# Fitting a helical minibinder to an oyster TIR domain

How does a small protein grip a surface where greasy and charged groups sit side by side? Our site has a tryptophan, a proline and an alanine among arginines, lysines and an aspartate. Covering nonpolar surface generally pays, but taking water away from a nearby charge is costly unless that charge finds a partner.

The target is a TIR domain-containing protein from the oyster family, Ostreidae, and the binder has 77 residues in three helices. Every structure and outcome here is a model's prediction, plausible but untested by experiment.

Target sequence: MDNQINQYDAYVIAGDTEEDKLFLETMKSNLESSAFNLRLYIKSRDGPGDFDHQKESEIIMNSCEKIIVVLSRDFTQNEQCMYLLRVAISKSPGFHLRHIIPIHREECLAPSCIRFLTANDYTKEDIRTWFWPRVAACFKKNVINIRTAKKNLPAVVCLPDIIVDSFSSEKQQEWRNN

Starting binder: GLISEEELLRELRRYAREQVEDYDDPYEAFQRFANKMDELYRKLKAAGGSPEEMQKFKQEMLQLFMEFMQELQKRQQ

Predicted starting complex, target first:
Amino acid sequence: MDNQINQYDAYVIAGDTEEDKLFLETMKSNLESSAFNLRLYIKSRDGPGDFDHQKESEIIMNSCEKIIVVLSRDFTQNEQCMYLLRVAISKSPGFHLRHIIPIHREECLAPSCIRFLTANDYTKEDIRTWFWPRVAACFKKNVINIRTAKKNLPAVVCLPDIIVDSFSSEKQQEWRNN
Amino acid sequence: GLISEEELLRELRRYAREQVEDYDDPYEAFQRFANKMDELYRKLKAAGGSPEEMQKFKQEMLQLFMEFMQELQKRQQ
């Protein structure tokens, strides 16, 4: 029963600086919105008042699909963050770490144990338009049901190879004008 | 010019078609798609795209990204 459905889509590992708190508000407003409808575990909001290593570890191991890691220049100096990251790495045997979603909220070097992962760079303002869709795409939950009406079926149909030949530039132009 | 919004969108659509045919992991495919959008956005910006053109281009690429994600998620089910 407990293994059938995760209570949360993501456990969020983040520090406690004011910059971390501001970023978490932005993350909540995007990922928990009706656009993506994700369920995030955020320790300051959802956890106990005092940090409890065992309880947080159990949530990471048993109650979350993915682990979002909010990286900053201070991340590796935060003992709780590094502990939680090590728990998150241990969650999946092997070397794939597909359950870990690194996010750079500022320019910084990721911890060496996850540096090889493709990270999501929030500092690139010019491409931020698809930042949250990119993060949401990491989840198997149906994260793309926002504002997708049946009227958009022709556009979706035009992506698969078997129907690409029917896709016309006039339909692409209509999309651009929206 | 040789670098236009239309040419870059055509490149992105071709990329999407290749990924739909030949992906092992849809979530990695989503990340590669987003990285491709990063690349194409920067190409158009470097080619002198106006703010209005860049905004329009972003909207078009985001639409394709959402469609790509929906298609791959449907195929998983």
């Amino acid at each position: 029963m407990d293994n059938q459905i995760n209570q949360y889509d993501a456990y969020v590992i983040a520090g406690d600086t004011e910059e971390d708190k501001l970023f978490l508000e932005t993350m909540k407003s995007n990922l928990e919105s009706s656009a993506f409808n994700l369920r995030l575990y955020i320790k300051s909001r959802d956890g106990p008042g005092d940090f409890d290593h065992q309880k947080e570890s159990e949530i990471i191991m048993n109650s979350c699909e993915k682990i979002i890691v909010v990286l900053s220049r201070d991340f590796t100096q935060n003992e709780q963050c590094m502990y939680l990251l090590r728990v998150a790495i241990s969650k999946s045997p092997g070397f794939h770490l597909r359950h870990i979603i690194p996010i750079h909220r500022e320019e910084c070097l990721a911890p060496s144990c996850i540096r090889f992962l493709t990270a999501n760079d929030y500092t690139k303002e010019d491409i931020r338009t698809w930042f949250w869709p990119r993060v949401a795409a990491c989840f198997k939950k149906n994260v793309i049901n926002i504002r997708t009406a049946k009227k958009n079926l022709p556009a979706v149909v035009c992506l698969p190879d078997i129907i690409v030949d029917s896709f016309s530039s006039e339909k692409q132009q209509e999309w651009r004008n929206n | 010019g040789l670098i236009s919004e239309e040419e870059l969108l055509r490149e992105l659509r071709r990329y999407a078609r290749e990924q739909v045919e030949d992906y092992d992991d849809p979530y990695e495919a989503f990340q590669r798609f987003a990285n491709k959008m990063d690349e194409l956005y920067r190409k158009l910006k470097a080619a002198g795209g106006s703010p209005e053109e860049m905004q329009k281009f972003k909207q078009e690429m985001l639409q394709l990204f959402m469609e790509f994600m929906q298609e791959l998620q449907k195929r998983q089910q």

Binder helices 2 and 3 make most of the contacts, gathering around the target's W130, P133, R134 and A137. Edits always refer to the binder. We compare each mutant with the parent sequence, meaning the best design so far, and its edits carry forward only if it comes out ahead.

## The face around target W130 and R134

We begin with Y41F and E60L, a mutant expected to be a much weaker binder. In the parent sequence, Y41 on helix 2 rests against the target's D126, I127 and W130, while E60 on helix 3 has no lasting partner. Both edits remove polar groups, but the mutant cannot be placed reliably on the target, and we cannot tell which matters.

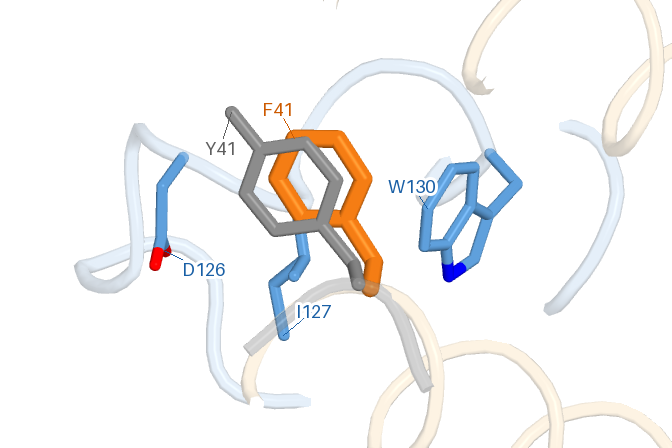
Y41F beside target D126, I127 and W130, with the old side chain in gray, the new one in orange and target residues in blue. Throughout, dashed lines are the polar contacts of just the one model drawn; the description keeps to bonds found in a majority of the models.

Take R13V, E21R and F65Y together, and the prediction is a large loss. On helix 1, R13 makes no regular contact and E21 sits near the target's D161, so reversing that charge should relieve a repulsion. On helix 3, however, F65 lies against target P133 and R134, where a larger ring system or an added hydroxyl may fit poorly. With no dependable model of the complex, that remains a guess.

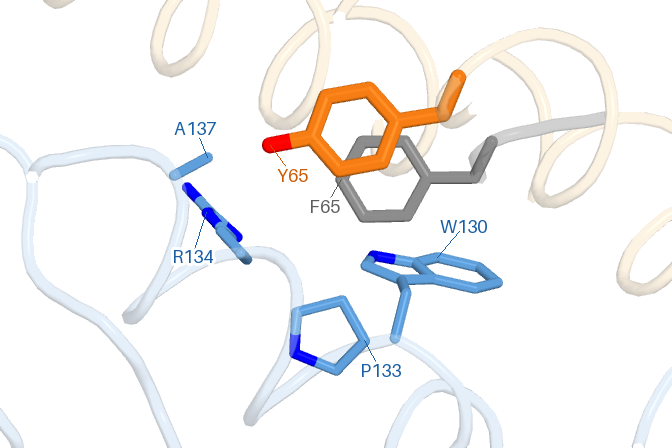
F65Y among target W130, P133, R134 and A137.

E21F with Q31L comes out far behind in the prediction. The first edit removes the same like-charge pairing. The second takes away a helix 2 amide that hydrogen-bonds to the backbone of target R134, something leucine cannot do. That may be why no clear binding arrangement emerges, although the edits are not tested separately.

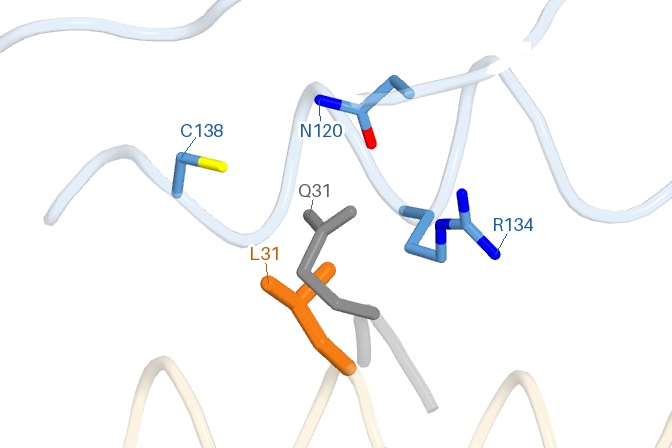
Q31L with target N120, R134 and C138.

Combining D25P and M37Q is predicted to impair binding severely. In the parent sequence, loop residue D25 forms a salt bridge with the target's R98, and M37 on helix 2 leans on target W130. Proline removes the charge and constrains the loop, while glutamine brings a polar group to the indole. Either could account for the mutant finding no settled position.

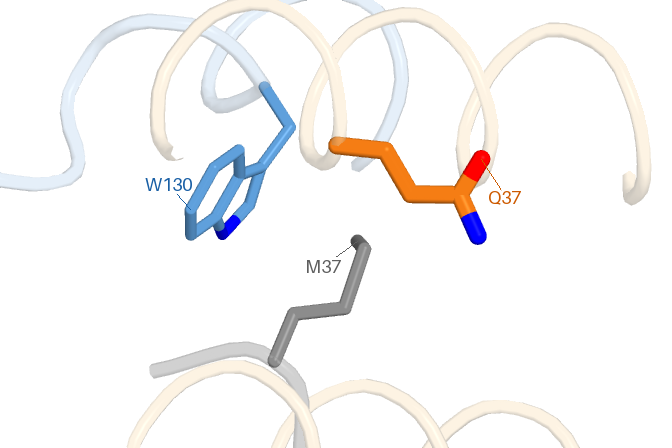
M37Q next to target W130.

## The flanks at target T129, R98 and A137

Now consider K58R and E71M, both on helix 3, which are computed to be unfavorable. Arginine keeps the lysine's hydrogen bond to target T129 and its contact with W130. As the binder shifts, M71 reaches target W175, and binder Q73 bonds to the backbone of target N142. These contacts do not explain the loss.

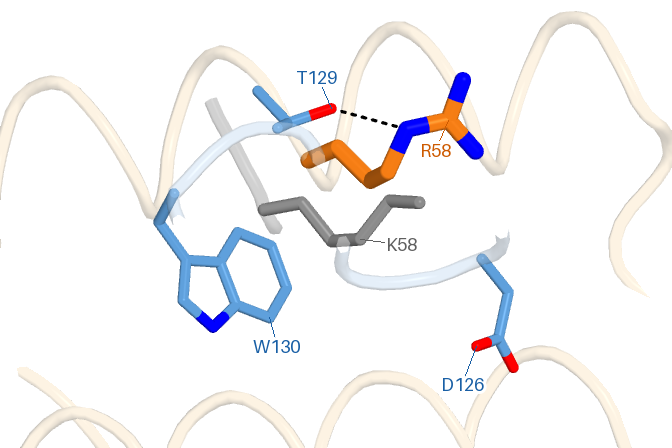
K58R near target D126, T129 and W130.

The mutant with D25N and F68M is expected to be a weaker binder. Asparagine keeps roughly the shape of aspartate without its charge, and the salt bridge to target R98 fades to a glancing touch. That is a plausible cost, but the binder also moves, bringing its Q73 against target N142. Position 68, with no persistent target contact either way, could act indirectly.

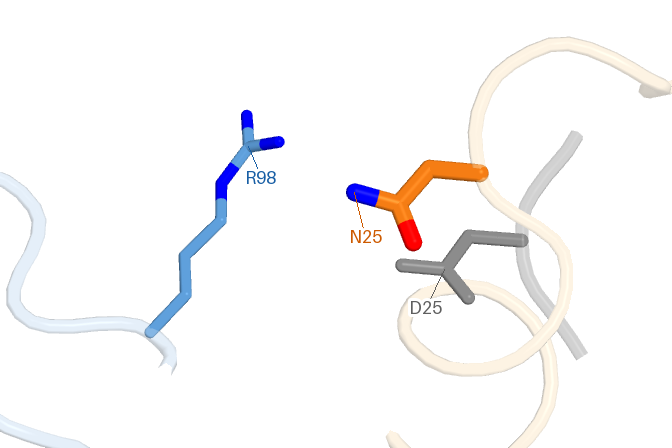
D25N beside target R98.

E5M, D25E and F30D bring a large predicted loss. Position 5 has no regular partner in the parent sequence, and position 25 stays acidic, though longer. F30 on helix 2 covers the target's A137, whose methyl group offers nothing to a carboxylate. We can suspect that mismatch, but the modelled complex is too uncertain to confirm it.

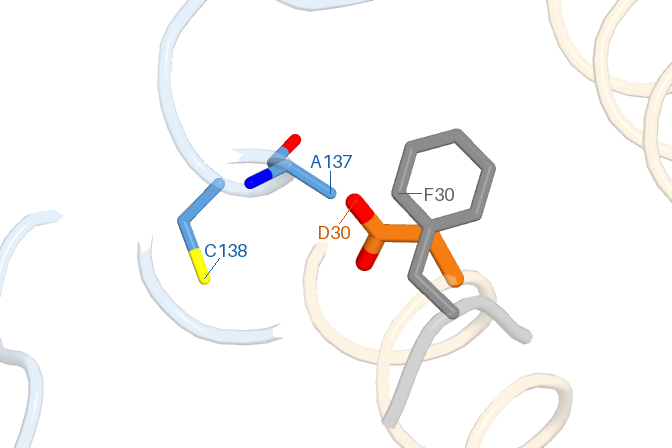
F30D with target A137 and C138.

## Along helices 3 and 2

Q63A and Q70I, on helix 3, are predicted to improve binding. Position 63 makes no lasting contact before or after. Where Q70 only grazes the target's I144, isoleucine settles against target I146, R147 and K150, and its branched hydrocarbon probably suits I146 and the aliphatic stems of the basic residues. The binder also shifts, and its K45 gains a salt bridge to target D126. Both edits enter the parent sequence.

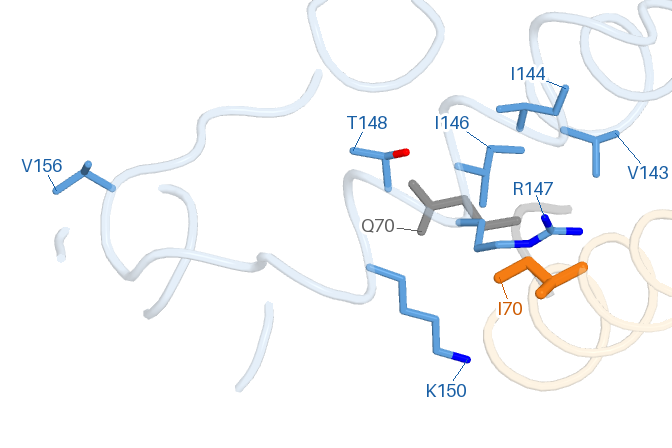
Q70I among target residues including I144, I146, R147 and K150.

On that background, A34L with E67Q comes out behind in the prediction. Binder E67 by now pairs with target K150, whereas glutamine merely brushes target P160 and F167. Leucine at 34 on helix 2 keeps alanine's contacts with target R134 and adds W130. Yet the binder moves: its Q73 meets target I144, its L62 leaves W130, and its F65 leaves R134. Central crowding or the missing salt bridge could be responsible.

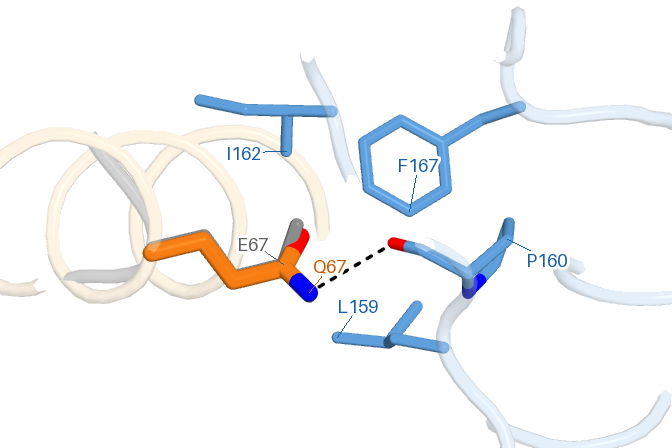
E67Q with target L159, P160, I162 and F167.

With D24E and R42Y, we get a large predicted gain. Loop position 24 holds no steady contact as either acid. R42, initially paired with target D126, has no stable partner in the current parent sequence, and tyrosine lays a ring against target I127. The binder readjusts, adding contacts from its Y27 to target F139 and K140 and from its F65 to target W130. Broader nonpolar coverage is a reasonable explanation, and we keep both edits.

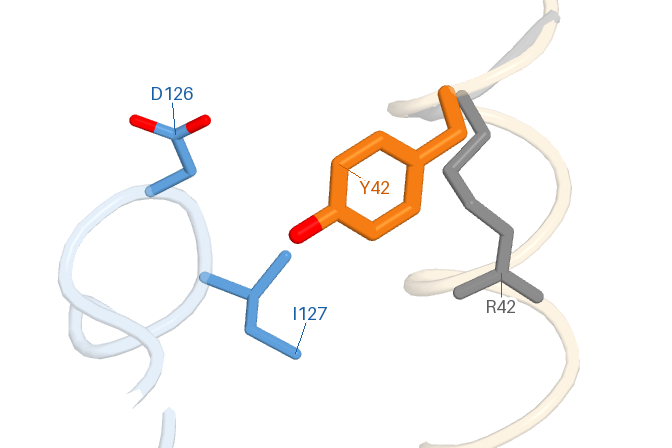
R42Y beside target D126 and I127.

P26S plus E60Q is computed to be strongly unfavorable. Neither original residue engages the target consistently, so contacts cannot explain why the mutant lacks a convincing bound position. P26 begins helix 2 and might help set the local backbone shape.

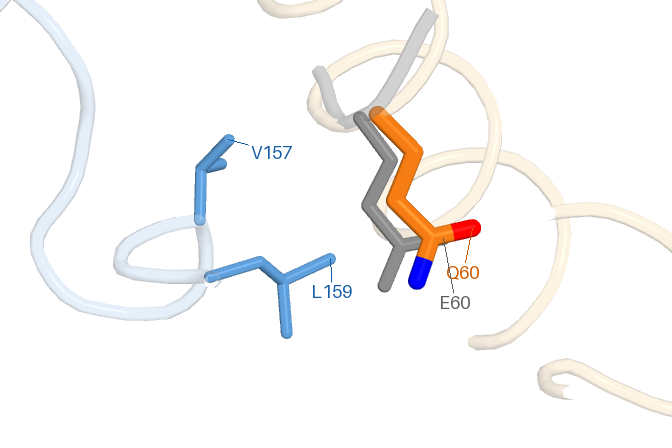
E60Q near target V157 and L159.

## The central patch and its charged rim

F65W and Q73V leave the mutant far behind in the prediction. Binder F65 touches target W130, P133 and R134; tryptophan trades the W130 contact for A137. Position 73 moves from target N142 to V143. The shifted binder gains contacts at target R98 and C138 but gives up others at F139, I144 and P154. As with tyrosine, position 65 may have little room for more than phenylalanine.

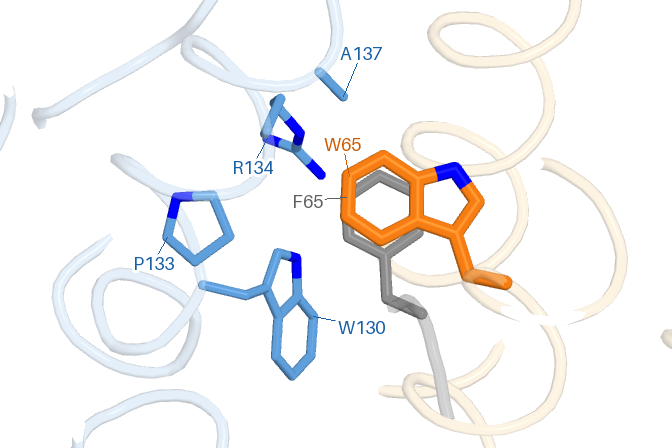
F65W among target W130, P133, R134 and A137.

Y27E, Y41I and L64M together are expected to make a stronger binder. Near the start of helix 2, Y27 lies across target C138, F139 and K140. Glutamate keeps the C138 contact and forms salt bridges with the target's K66 and R98, suggesting that an acid suits this basic corner. Isoleucine at 41 retains only target W130, while binder Y42 and K45 pick up packing against target D126. Position 64 stays without a regular partner, and binder K58 loses its hydrogen bonds to target D126 and T129. All three edits join the parent sequence.

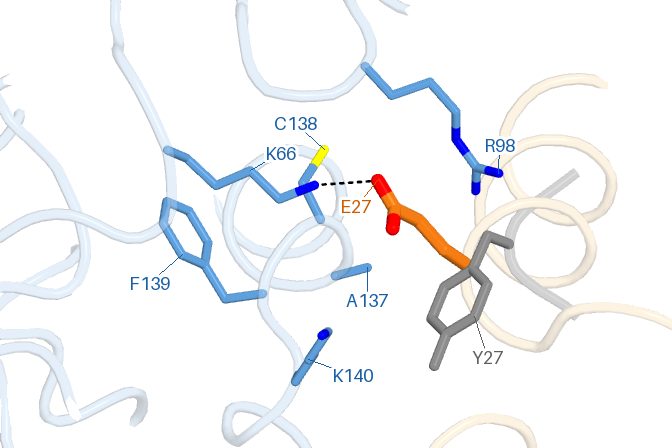
Y27E with target K66, R98, A137, C138, F139 and K140.

Making K58D, L62M and M69E on helix 3 produces a large predicted loss. In the parent sequence, K58 lies along target D126, T129 and W130; L62 touches target T129, W130, P133 and L153; and M69 covers target A137. No trustworthy complex emerges, perhaps because one new acid would face an aspartate and the other a nonpolar spot.

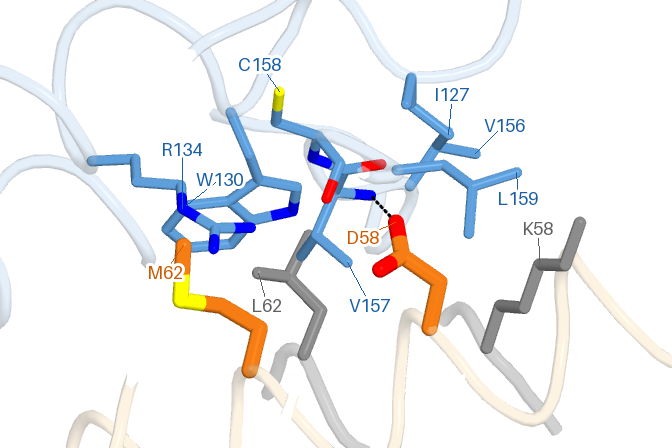
L62M and K58D with target residues including I127, W130, R134 and V157.

The pair Y42F and K58E is predicted to impair binding. Phenylalanine preserves the contacts with target D126 and I127. Glutamate still touches target T129 and W130, even hydrogen-bonding to T129, but no longer meets D126. Charge repulsion may contribute, though the arginine mutant also falls behind, and the lost tyrosine hydroxyl cannot be excluded.

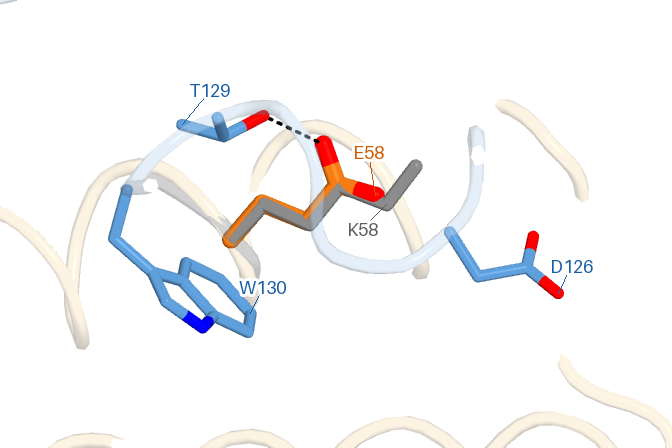
K58E beside target D126, T129 and W130.

For E27M with I41R, we expect a much weaker binder. Methionine cannot form the salt bridges to target K66 and R98, and arginine puts a long, charged side chain where isoleucine meets target W130. Both are plausible costs, but the mutant has no reliable placement to inspect.

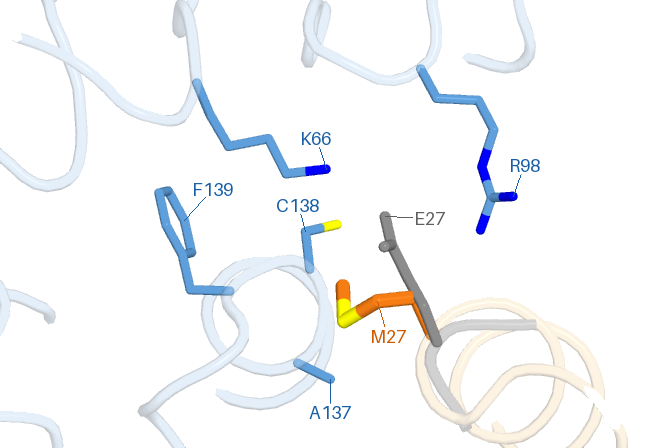
E27M with target K66, R98, A137, C138 and F139.

N35D and Q76M come out about level in the prediction. On helix 2, aspartate turns a faint contact with target R134 into a salt bridge, while position 76 has no consistent partner either way. Contacts also appear elsewhere, including a salt bridge from binder R17 to target D165. Perhaps a second acid adds little because binder D38 already pairs with R134. The parent sequence stays as it is.

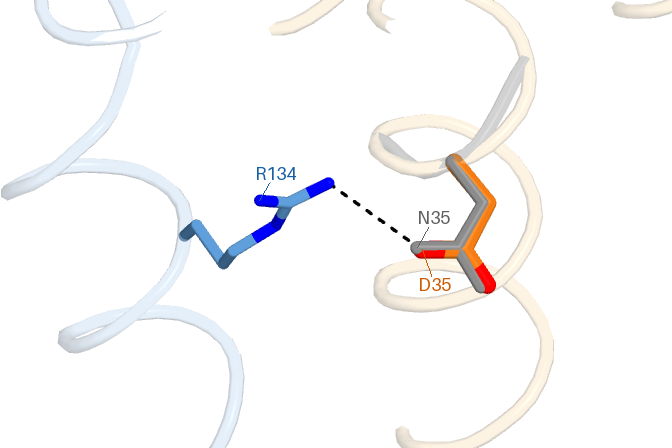
N35D next to target R134.

## The whole interface

The best design overall is the mutant that introduces Y27E, Y41I and L64M, carrying Q63A, Q70I, D24E and R42Y with it. It comes out far ahead of the start in the prediction, and its interface is modelled with confidence.

Final binder: GLISEEELLRELRRYAREQVEDYEDPEEAFQRFANKMDELIYKLKAAGGSPEEMQKFKQEMLAMFMEFMIELQKRQQ

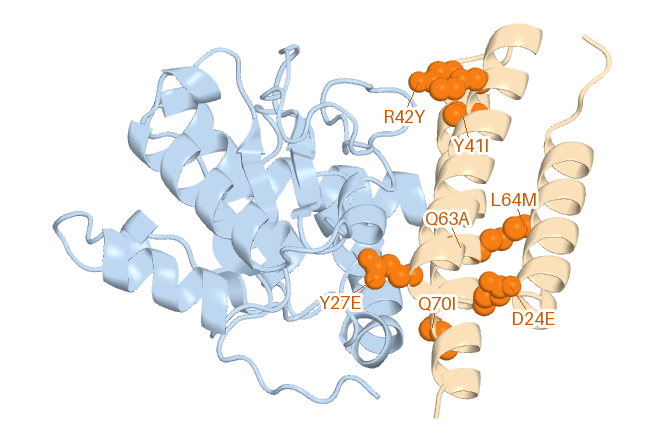
The final complex, with the target in pale blue, the binder in pale orange and side chains that differ from the start as orange spheres.

So what does this target want? The predictions favor a nonpolar center, with binder M37, I41, M61 and L62 around target W130, F65 against target P133 and R134, and F30 and M69 over target A137. They favor extending that surface with an aromatic ring at binder position 42, by target I127, and a branched hydrocarbon at 70, by target I146.

Around that center, the favored design supplies polar partners. Binder D25 and E27 meet target R98, with E27 also reaching K66. Binder D38 and Q31 hold the side chain and backbone of target R134, and binder K45 and K58 sit beside target D126.

Because the edits come in groups, any rule for a single position is an inference. Still, the predictions argue against enlarging F65, putting polar or charged groups into the nonpolar center, replacing K58, or stripping away the acids at 25 and 27 or the amide at 31. They favor keeping that fit intact over simply adding contacts.